Substitutions in a nanobody against a DUF2442 protein

The target is a DUF2442 domain-containing protein from Prolixibacteraceae, possibly a single domain of it.

Target sequence: MKIVEEPIVDYQIKIAVTGTVILDNYKLQITFNDETKTIVDFESFLKNSQHPAIKKYLDKTNFRNFEIVDGNINWNDYDMIFPVEDLKKGQIS

Starting nanobody (VHH), numbered sequentially along the chain: EVQLVESGGGLVQAGESLRLSCAASGSSVSFYGAGWYRQPPGKQREGVAAIMNGISPYYAESVKGRFAISKANAKNTVYLQMNSLRPEDTAVYYCKVLHGDNRYWGQGTQVTVSS

This is the structural model for those sequences.
């Protein structure tokens, strides 16, 4: 009788964004699929960028215009996107 | 004006690797962001990987651990290393770069993975 072994599959609980609340200035409260919440402040990243296509998000209309796509916050068809793990840690600088 | 030339696609067997290149040409080209997208047969285009100065590279969950995006600064070229390819990776792959206030697209390169 053979011992039945399950194949080793990539066992990872995928961290995913499930919701956001737009806070004042450049802050988002981000809710993840484990129901935890993190407040991420994008101000320093945006102000320190030298690139026009990133600095356009200093206009709050542009900053607030994002979608949740594939469990992540997605600005303008992946023009600006951060690894979800970095959002959860609050490490986007 | 920026023009993009993609290369490196082709027909491969499942489990094999390919390296896609996207070379940008034109006067004074310097880009700070780039991405790879794919359009599987009969499906909508989807994002695969993105790289932007100051941020760790982004990967779609379906390719994490198998694909690696990089750029060569002096060559104005962005790469996608695709390892452990699967039939579901079959698609036309497109490169996008961000330069100035504009985004630029390549014409696409076909990747076909047979089982």

Every structure and effect described here is a prediction, and none rests on a binding measurement.

Problem: The starting nanobody is the first template. What does Y58M+L98N do to it?

Solution: The pair is expected to hurt badly. In the template, binder Y58 in CDR2 rests against target Y78 and I81, and binder L98 in CDR3 lies against target D79. The variant cannot be placed reliably on the target. Losing an aromatic ring or exchanging leucine for a polar amide could each weaken packing, but their effects cannot be separated.

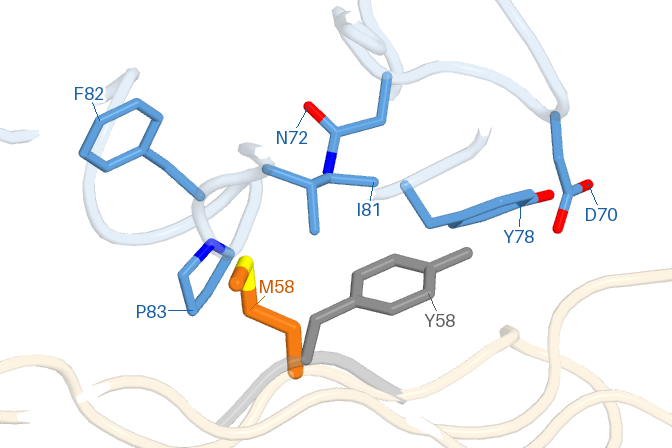
Y58M overlaid on the template's pose near target Y78 and I81, with the old side chain gray, the new one orange and target residues blue. Here and below, any dashes link polar atoms that lie close in one sampled model; the text goes by what most predictions agree on, which may be fewer bonds.

Problem: How does the binder fare with S56P+G100E?

Solution: It ranks far worse. Binder S56 in CDR2 contacts target P83 and hydrogen-bonds to target D86, while G100 in CDR3 only grazes target P52 and A53. No dependable complex emerges for the variant. Proline removes the hydroxyl and restricts the backbone, and glutamate adds bulk and charge where there was no side chain, so either may be responsible.

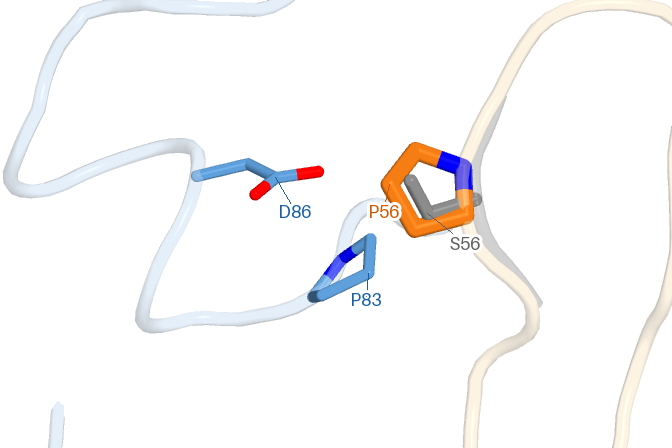
S56P overlaid on the template's pose, with target P83 and D86.

Problem: What follows from A50L in the binder's CDR2?

Solution: A50L is computed to be unfavorable. The template's alanine hardly reaches target Y78 and I81. A larger hydrophobic residue might close that gap, yet with leucine the binding mode becomes uncertain. Its branched shape may fit the space poorly.

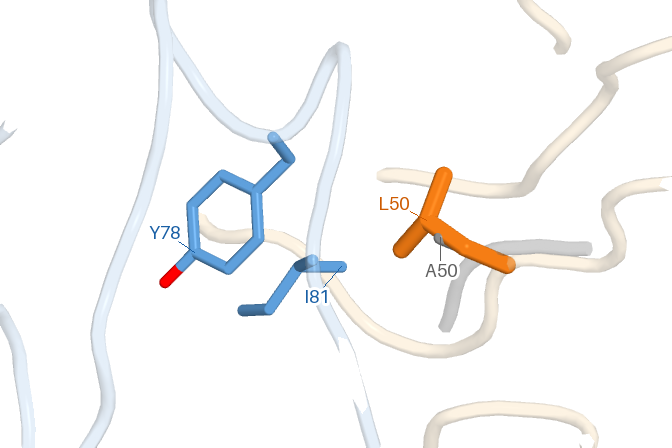
A50L beside target Y78 and I81.

Problem: How does S56D+Y58W compare with the template?

Solution: This design underperforms in silico by a wide margin, and its position on the target is unresolved. Aspartate puts a negative charge where serine bonded to target D86. Tryptophan brings a larger ring to the site where tyrosine met target Y78 and I81. Repulsion and crowding are both plausible, and this design cannot tell them apart.

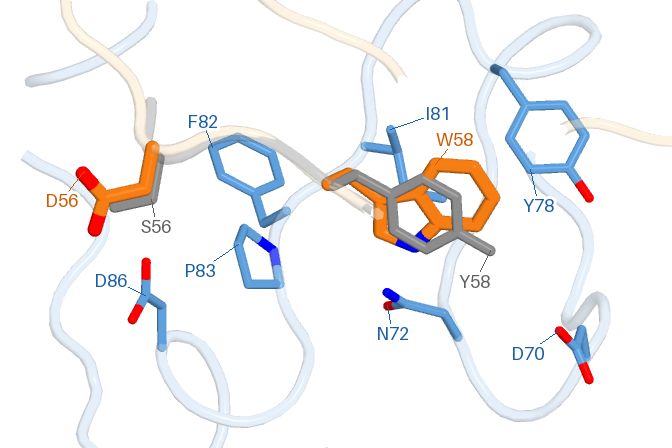
S56D+Y58W overlaid on the template's pose, with target Y78, I81, P83 and D86.

Problem: What is the effect of A50M on the binder?

Solution: A50M is predicted to be advantageous. Methionine settles against target Y78 and I81, which alanine only brushed. Since leucine ranks worse here, the benefit probably comes from an unbranched, flexible chain that adapts to the gap. Elsewhere, binder R103 gains a hydrogen bond to the backbone of target N76 and no longer sits near the like charge of target K56. This design becomes the template.

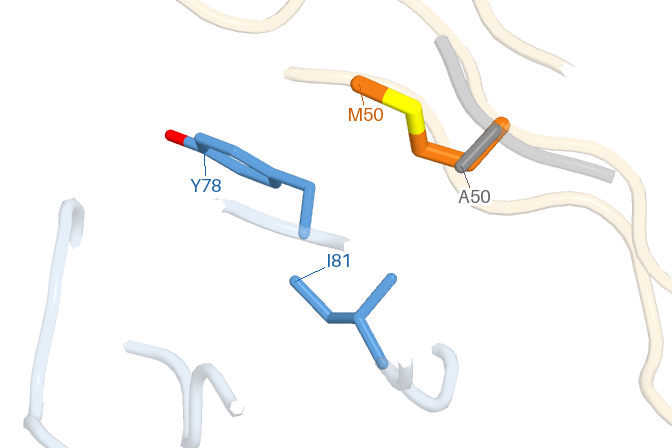
A50M beside target Y78 and I81.

Problem: With M50 in place, what does P57N+Y58F do?

Solution: The pair ranks better. Binder F58 keeps the contacts that tyrosine made with target Y78 and I81, suggesting that the ring suffices without its hydroxyl. Binder N57, like the proline before it, only skims target P83. The nearly unchanged contacts do not explain the gain, and neither substitution can be credited alone. Both join the template.

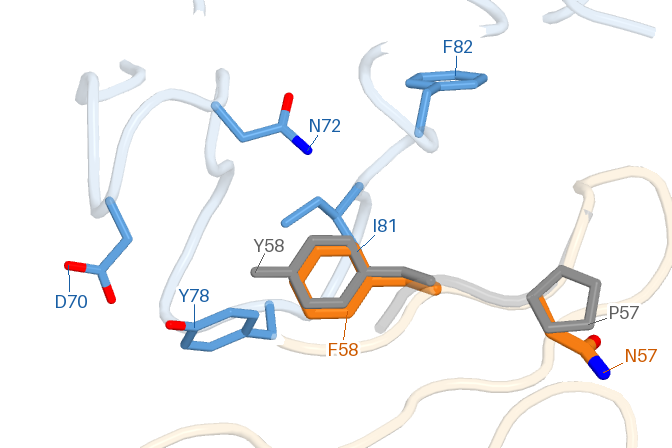
P57N+Y58F with target N72, Y78, I81 and F82.

Problem: What happens when the binder carries S56D as its only new substitution?

Solution: S56D is predicted to be severely damaging. Serine touches target P83 and bonds to target D86, whereas the aspartate variant has no trustworthy placement. The likely cause is that a hydrogen-bond donor gives way to a carboxylate facing another carboxylate. This could also account for the earlier S56D+Y58W result, leaving tryptophan's own effect unknown.

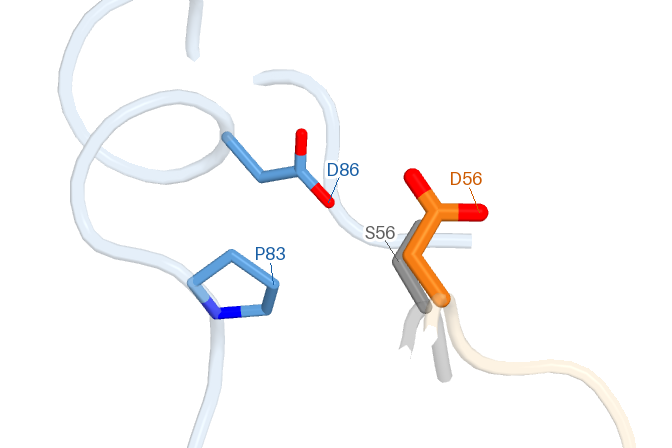
S56D overlaid on the template's pose, with target P83 and D86.

Problem: How does L98I+R103N in CDR3 affect the design?

Solution: It is expected to hurt greatly. Binder L98 now lies against target A53 and D79, and binder R103 forms a salt bridge with that aspartate and a hydrogen bond to the backbone of target N76. The variant does not settle into a reliable complex. Asparagine lacks arginine's charge and reach, while isoleucine branches closer to the backbone than leucine; either could matter.

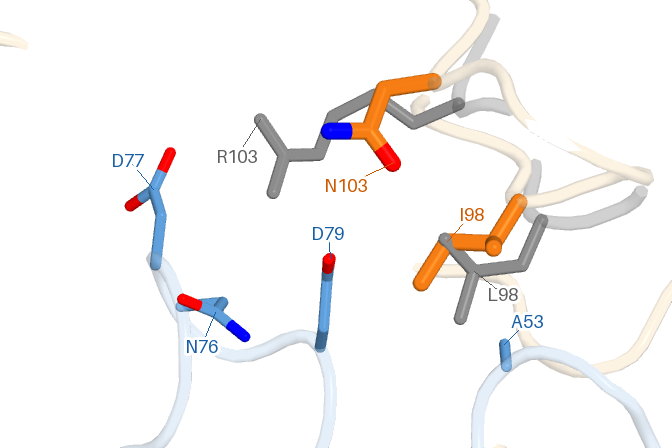
L98I+R103N overlaid on the template's pose, with target A53, N76, D77 and D79.

Problem: Where does G54T+S56A in CDR2 rank?

Solution: It ranks far below the template. Binder T54 stays in marginal contact with target F45 and S93, as glycine was. Binder A56 still meets target P83 but cannot hydrogen-bond to target D86, and a new contact between binder Y32 and target I54 does not compensate. The missing bond is a plausible cause, though replacing glycine may also strain the loop.

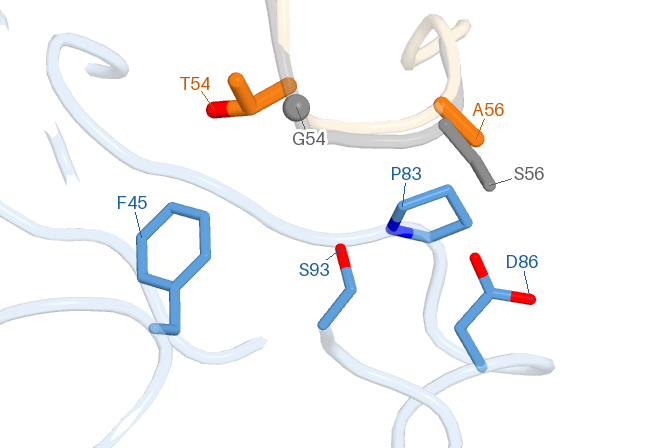
G54T+S56A with target F45, P83, D86 and S93.

Problem: What does S30N do in the binder's CDR1?

Solution: S30N is predicted to be tolerated, ranking about level with the template. Neither serine nor asparagine makes a persistent contact with the target, which probably explains why this exchange of small polar residues matters so little. The template keeps S30.

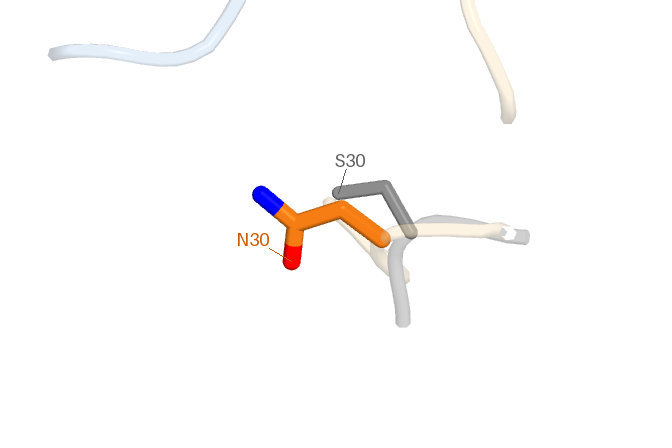
S30N, with no target residue close enough to be drawn.

Problem: What comes of D101F in the binder's CDR3?

Solution: D101F is computed to be strongly unfavorable. Aspartate has only a glancing contact with target P52, and with phenylalanine the docking becomes uncertain. So slight a contact does not explain the loss. Aspartate may help shape CDR3, or a large hydrophobic ring may be hard to accommodate.

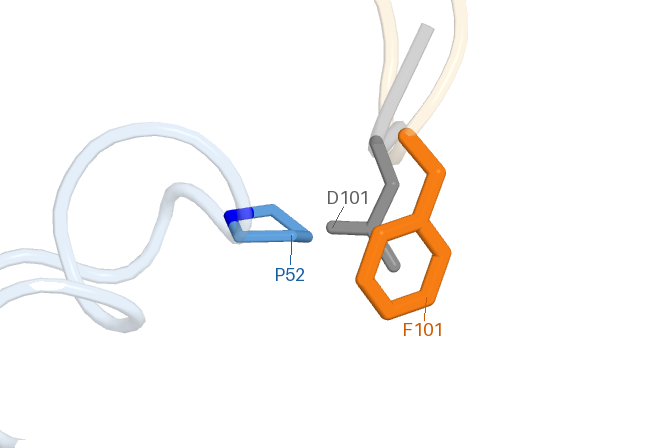
D101F overlaid on the template's pose, with target P52.

Problem: How does the binder respond to L98R?

Solution: L98R underperforms in silico. Leucine lies against target A53 and D79. Arginine gives up the A53 contact but stays against D79, adding a salt bridge to it and a hydrogen bond to its backbone. Meanwhile, binder K96 loses its own salt bridge to target D79, and binder R103 loses its bond to target N76. The new charge seems to compete with existing partners, so an attractive local interaction comes with a net loss.

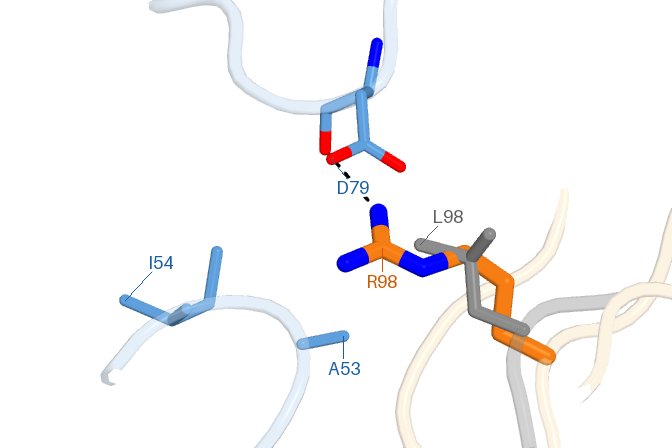
L98R beside target A53, I54 and D79.

Problem: What is the outcome of S56Y in the binder?

Solution: It ranks much worse. Tyrosine keeps the contact with target P83 and reaches target F45 and F82, but the hydrogen bond to target D86 disappears and the binder shifts. Binder M50 parts from target I81, binder M52 from target I54, and binder I55 from target F82. The ring appears to win its contacts at its neighbors' expense. Every variant tried here is consistent with a need for serine's small, well-placed hydroxyl.

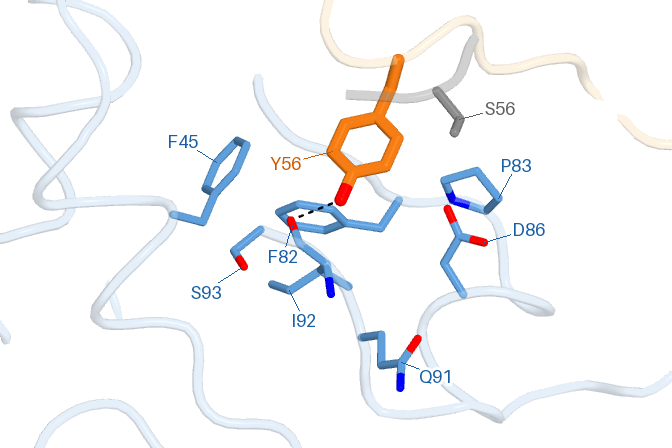
S56Y with target F45, F82, P83 and D86.

Problem: How does N57L in CDR2 change the design?

Solution: N57L is expected to hurt substantially. Binder N57 is only just in reach of target P83, yet the leucine variant has no well-defined binding mode. The contacts offer no explanation. Since proline and asparagine both allow a defined complex, leucine may disturb the local shape of CDR2.

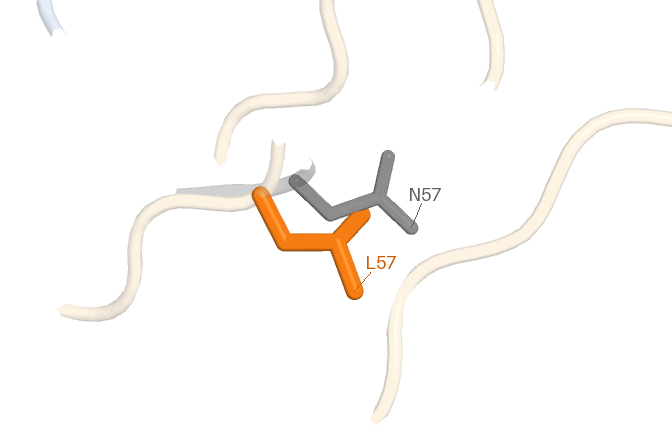
N57L, with no target residue close enough to be drawn.

Problem: What does G54L do to the binder?

Solution: G54L is predicted to be highly damaging. Glycine lightly brushes target F45 and S93, and leucine retains only the faint F45 contact, so its bulk adds no real packing. Together with G54T+S56A, this suggests that the loop needs glycine's backbone freedom or small size, although the contacts alone do not show it.

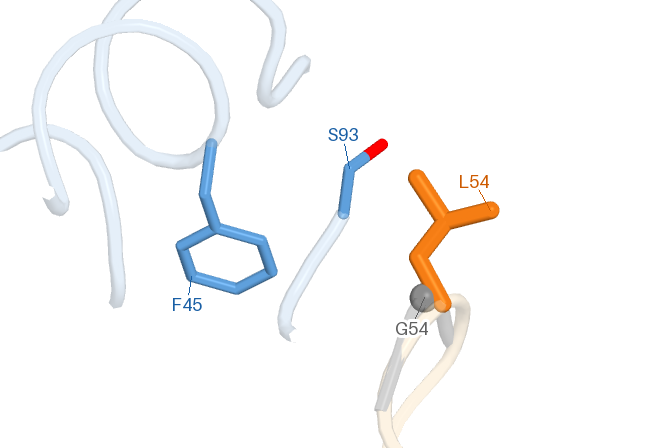
G54L near target F45 and S93.

Problem: How does the binder rank with I55T in CDR2?

Solution: It ranks far worse, and the variant cannot be positioned with any certainty. Binder I55 nestles against the aromatic rings of target F45 and F82. Threonine has similar branching but is smaller and polar, so it probably covers this hydrophobic patch poorly.

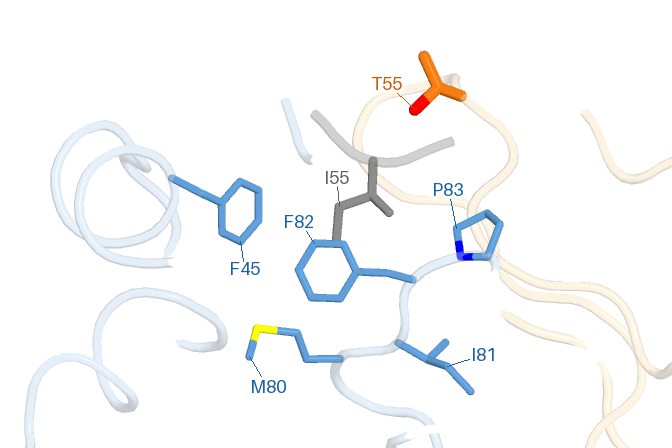
I55T overlaid on the template's pose, with target F45 and F82.

Problem: What is the effect of L98I+D101H in CDR3?

Solution: The pair is computed to be very unfavorable and yields no credible complex. It alters binder L98, which meets target A53 and D79, and binder D101, at the fringe of target P52. Both designs containing L98I fare badly, but so does D101F alone, so the loss cannot be assigned to either substitution.

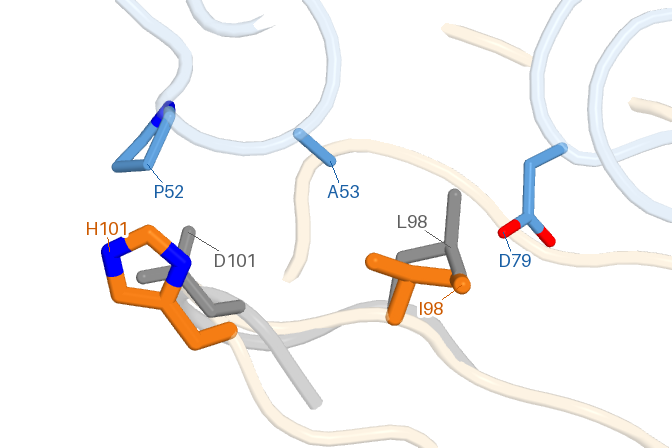
L98I+D101H overlaid on the template's pose, with target P52, A53 and D79.

Problem: What does Y32W do in the binder's CDR1?

Solution: Y32W is predicted to be roughly neutral. Tyrosine leans on target H51, and tryptophan extends that contact to target Q50 and P52. The site appears to accept either ring, but the broader contact brings no clear advantage. Y32 stays in the template.

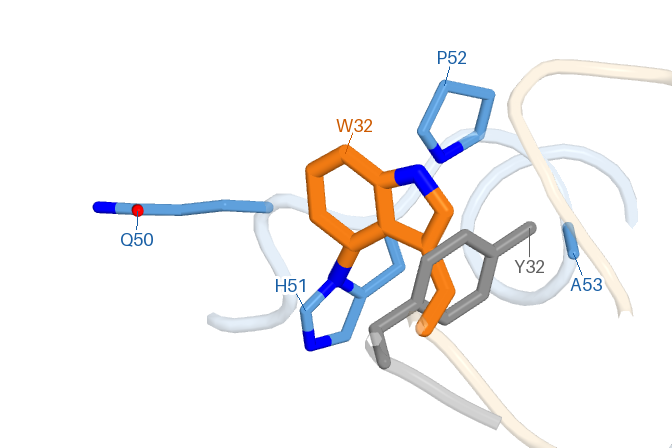
Y32W beside target Q50, H51, P52 and A53.

Problem: How does N53D in the binder's CDR2 compare with the template?

Solution: N53D outperforms it in silico. Asparagine makes only slight contact with target H51 in this template, whereas aspartate sits firmly against it. Binder K96 also regains a hydrogen bond to the backbone of target D77 that was present in the starting design. A carboxylate may suit the histidine, particularly if the ring carries some positive charge, though no salt bridge is seen. N53D is carried forward.

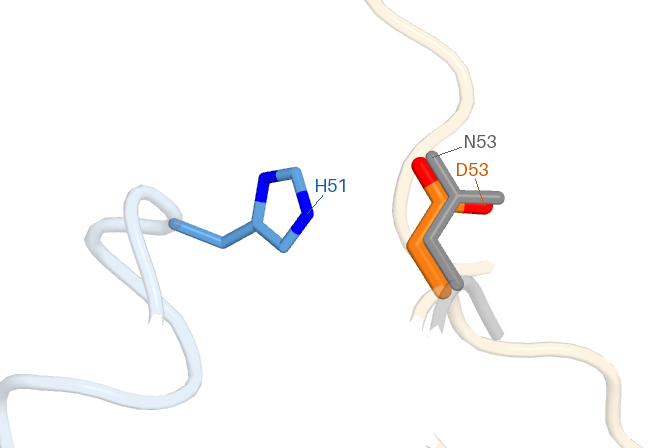
N53D beside target H51.

The best design overall carries A50M+N53D+P57N+Y58F, all in CDR2. It ranks far better than the starting nanobody, and its interface is predicted with confidence.

Final sequence: EVQLVESGGGLVQAGESLRLSCAASGSSVSFYGAGWYRQPPGKQREGVAMIMDGISNFYAESVKGRFAISKANAKNTVYLQMNSLRPEDTAVYYCKVLHGDNRYWGQGTQVTVSS

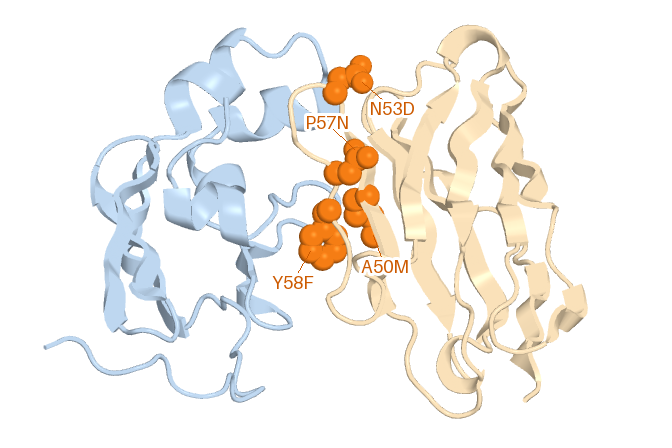
The whole final complex, with the target pale blue, the binder pale orange and the side chains that differ from the start as orange spheres.

Against this target, the predictions favor hydrophobic side chains of well-matched shape: a flexible methionine at binder position 50 and an aromatic ring at 58 against target Y78 and I81, and isoleucine at 55 against target F45 and F82. Binder M52 covers target I54. Near target H51, they favor aspartate at binder position 53 and accept tyrosine or tryptophan at 32.

The favored polar contacts are the small hydroxyl of binder S56 on target D86 and the positive charges of binder K96 and R103 on target D79, with L98 supplying neutral packing alongside. In the modelled complex, framework Y37 and CDR3 K96 bond to the backbone of target D77, and framework K64 pairs with target E85, although framework contributions remain untested.

The predictions argue against acidic or bulky residues at binder position 56, leucine at 50, polar threonine at 55, and an extra positive charge at 98. They also favor keeping binder G54, N57 and D101, where large hydrophobic replacements rank far worse even though the original residues scarcely contact the target.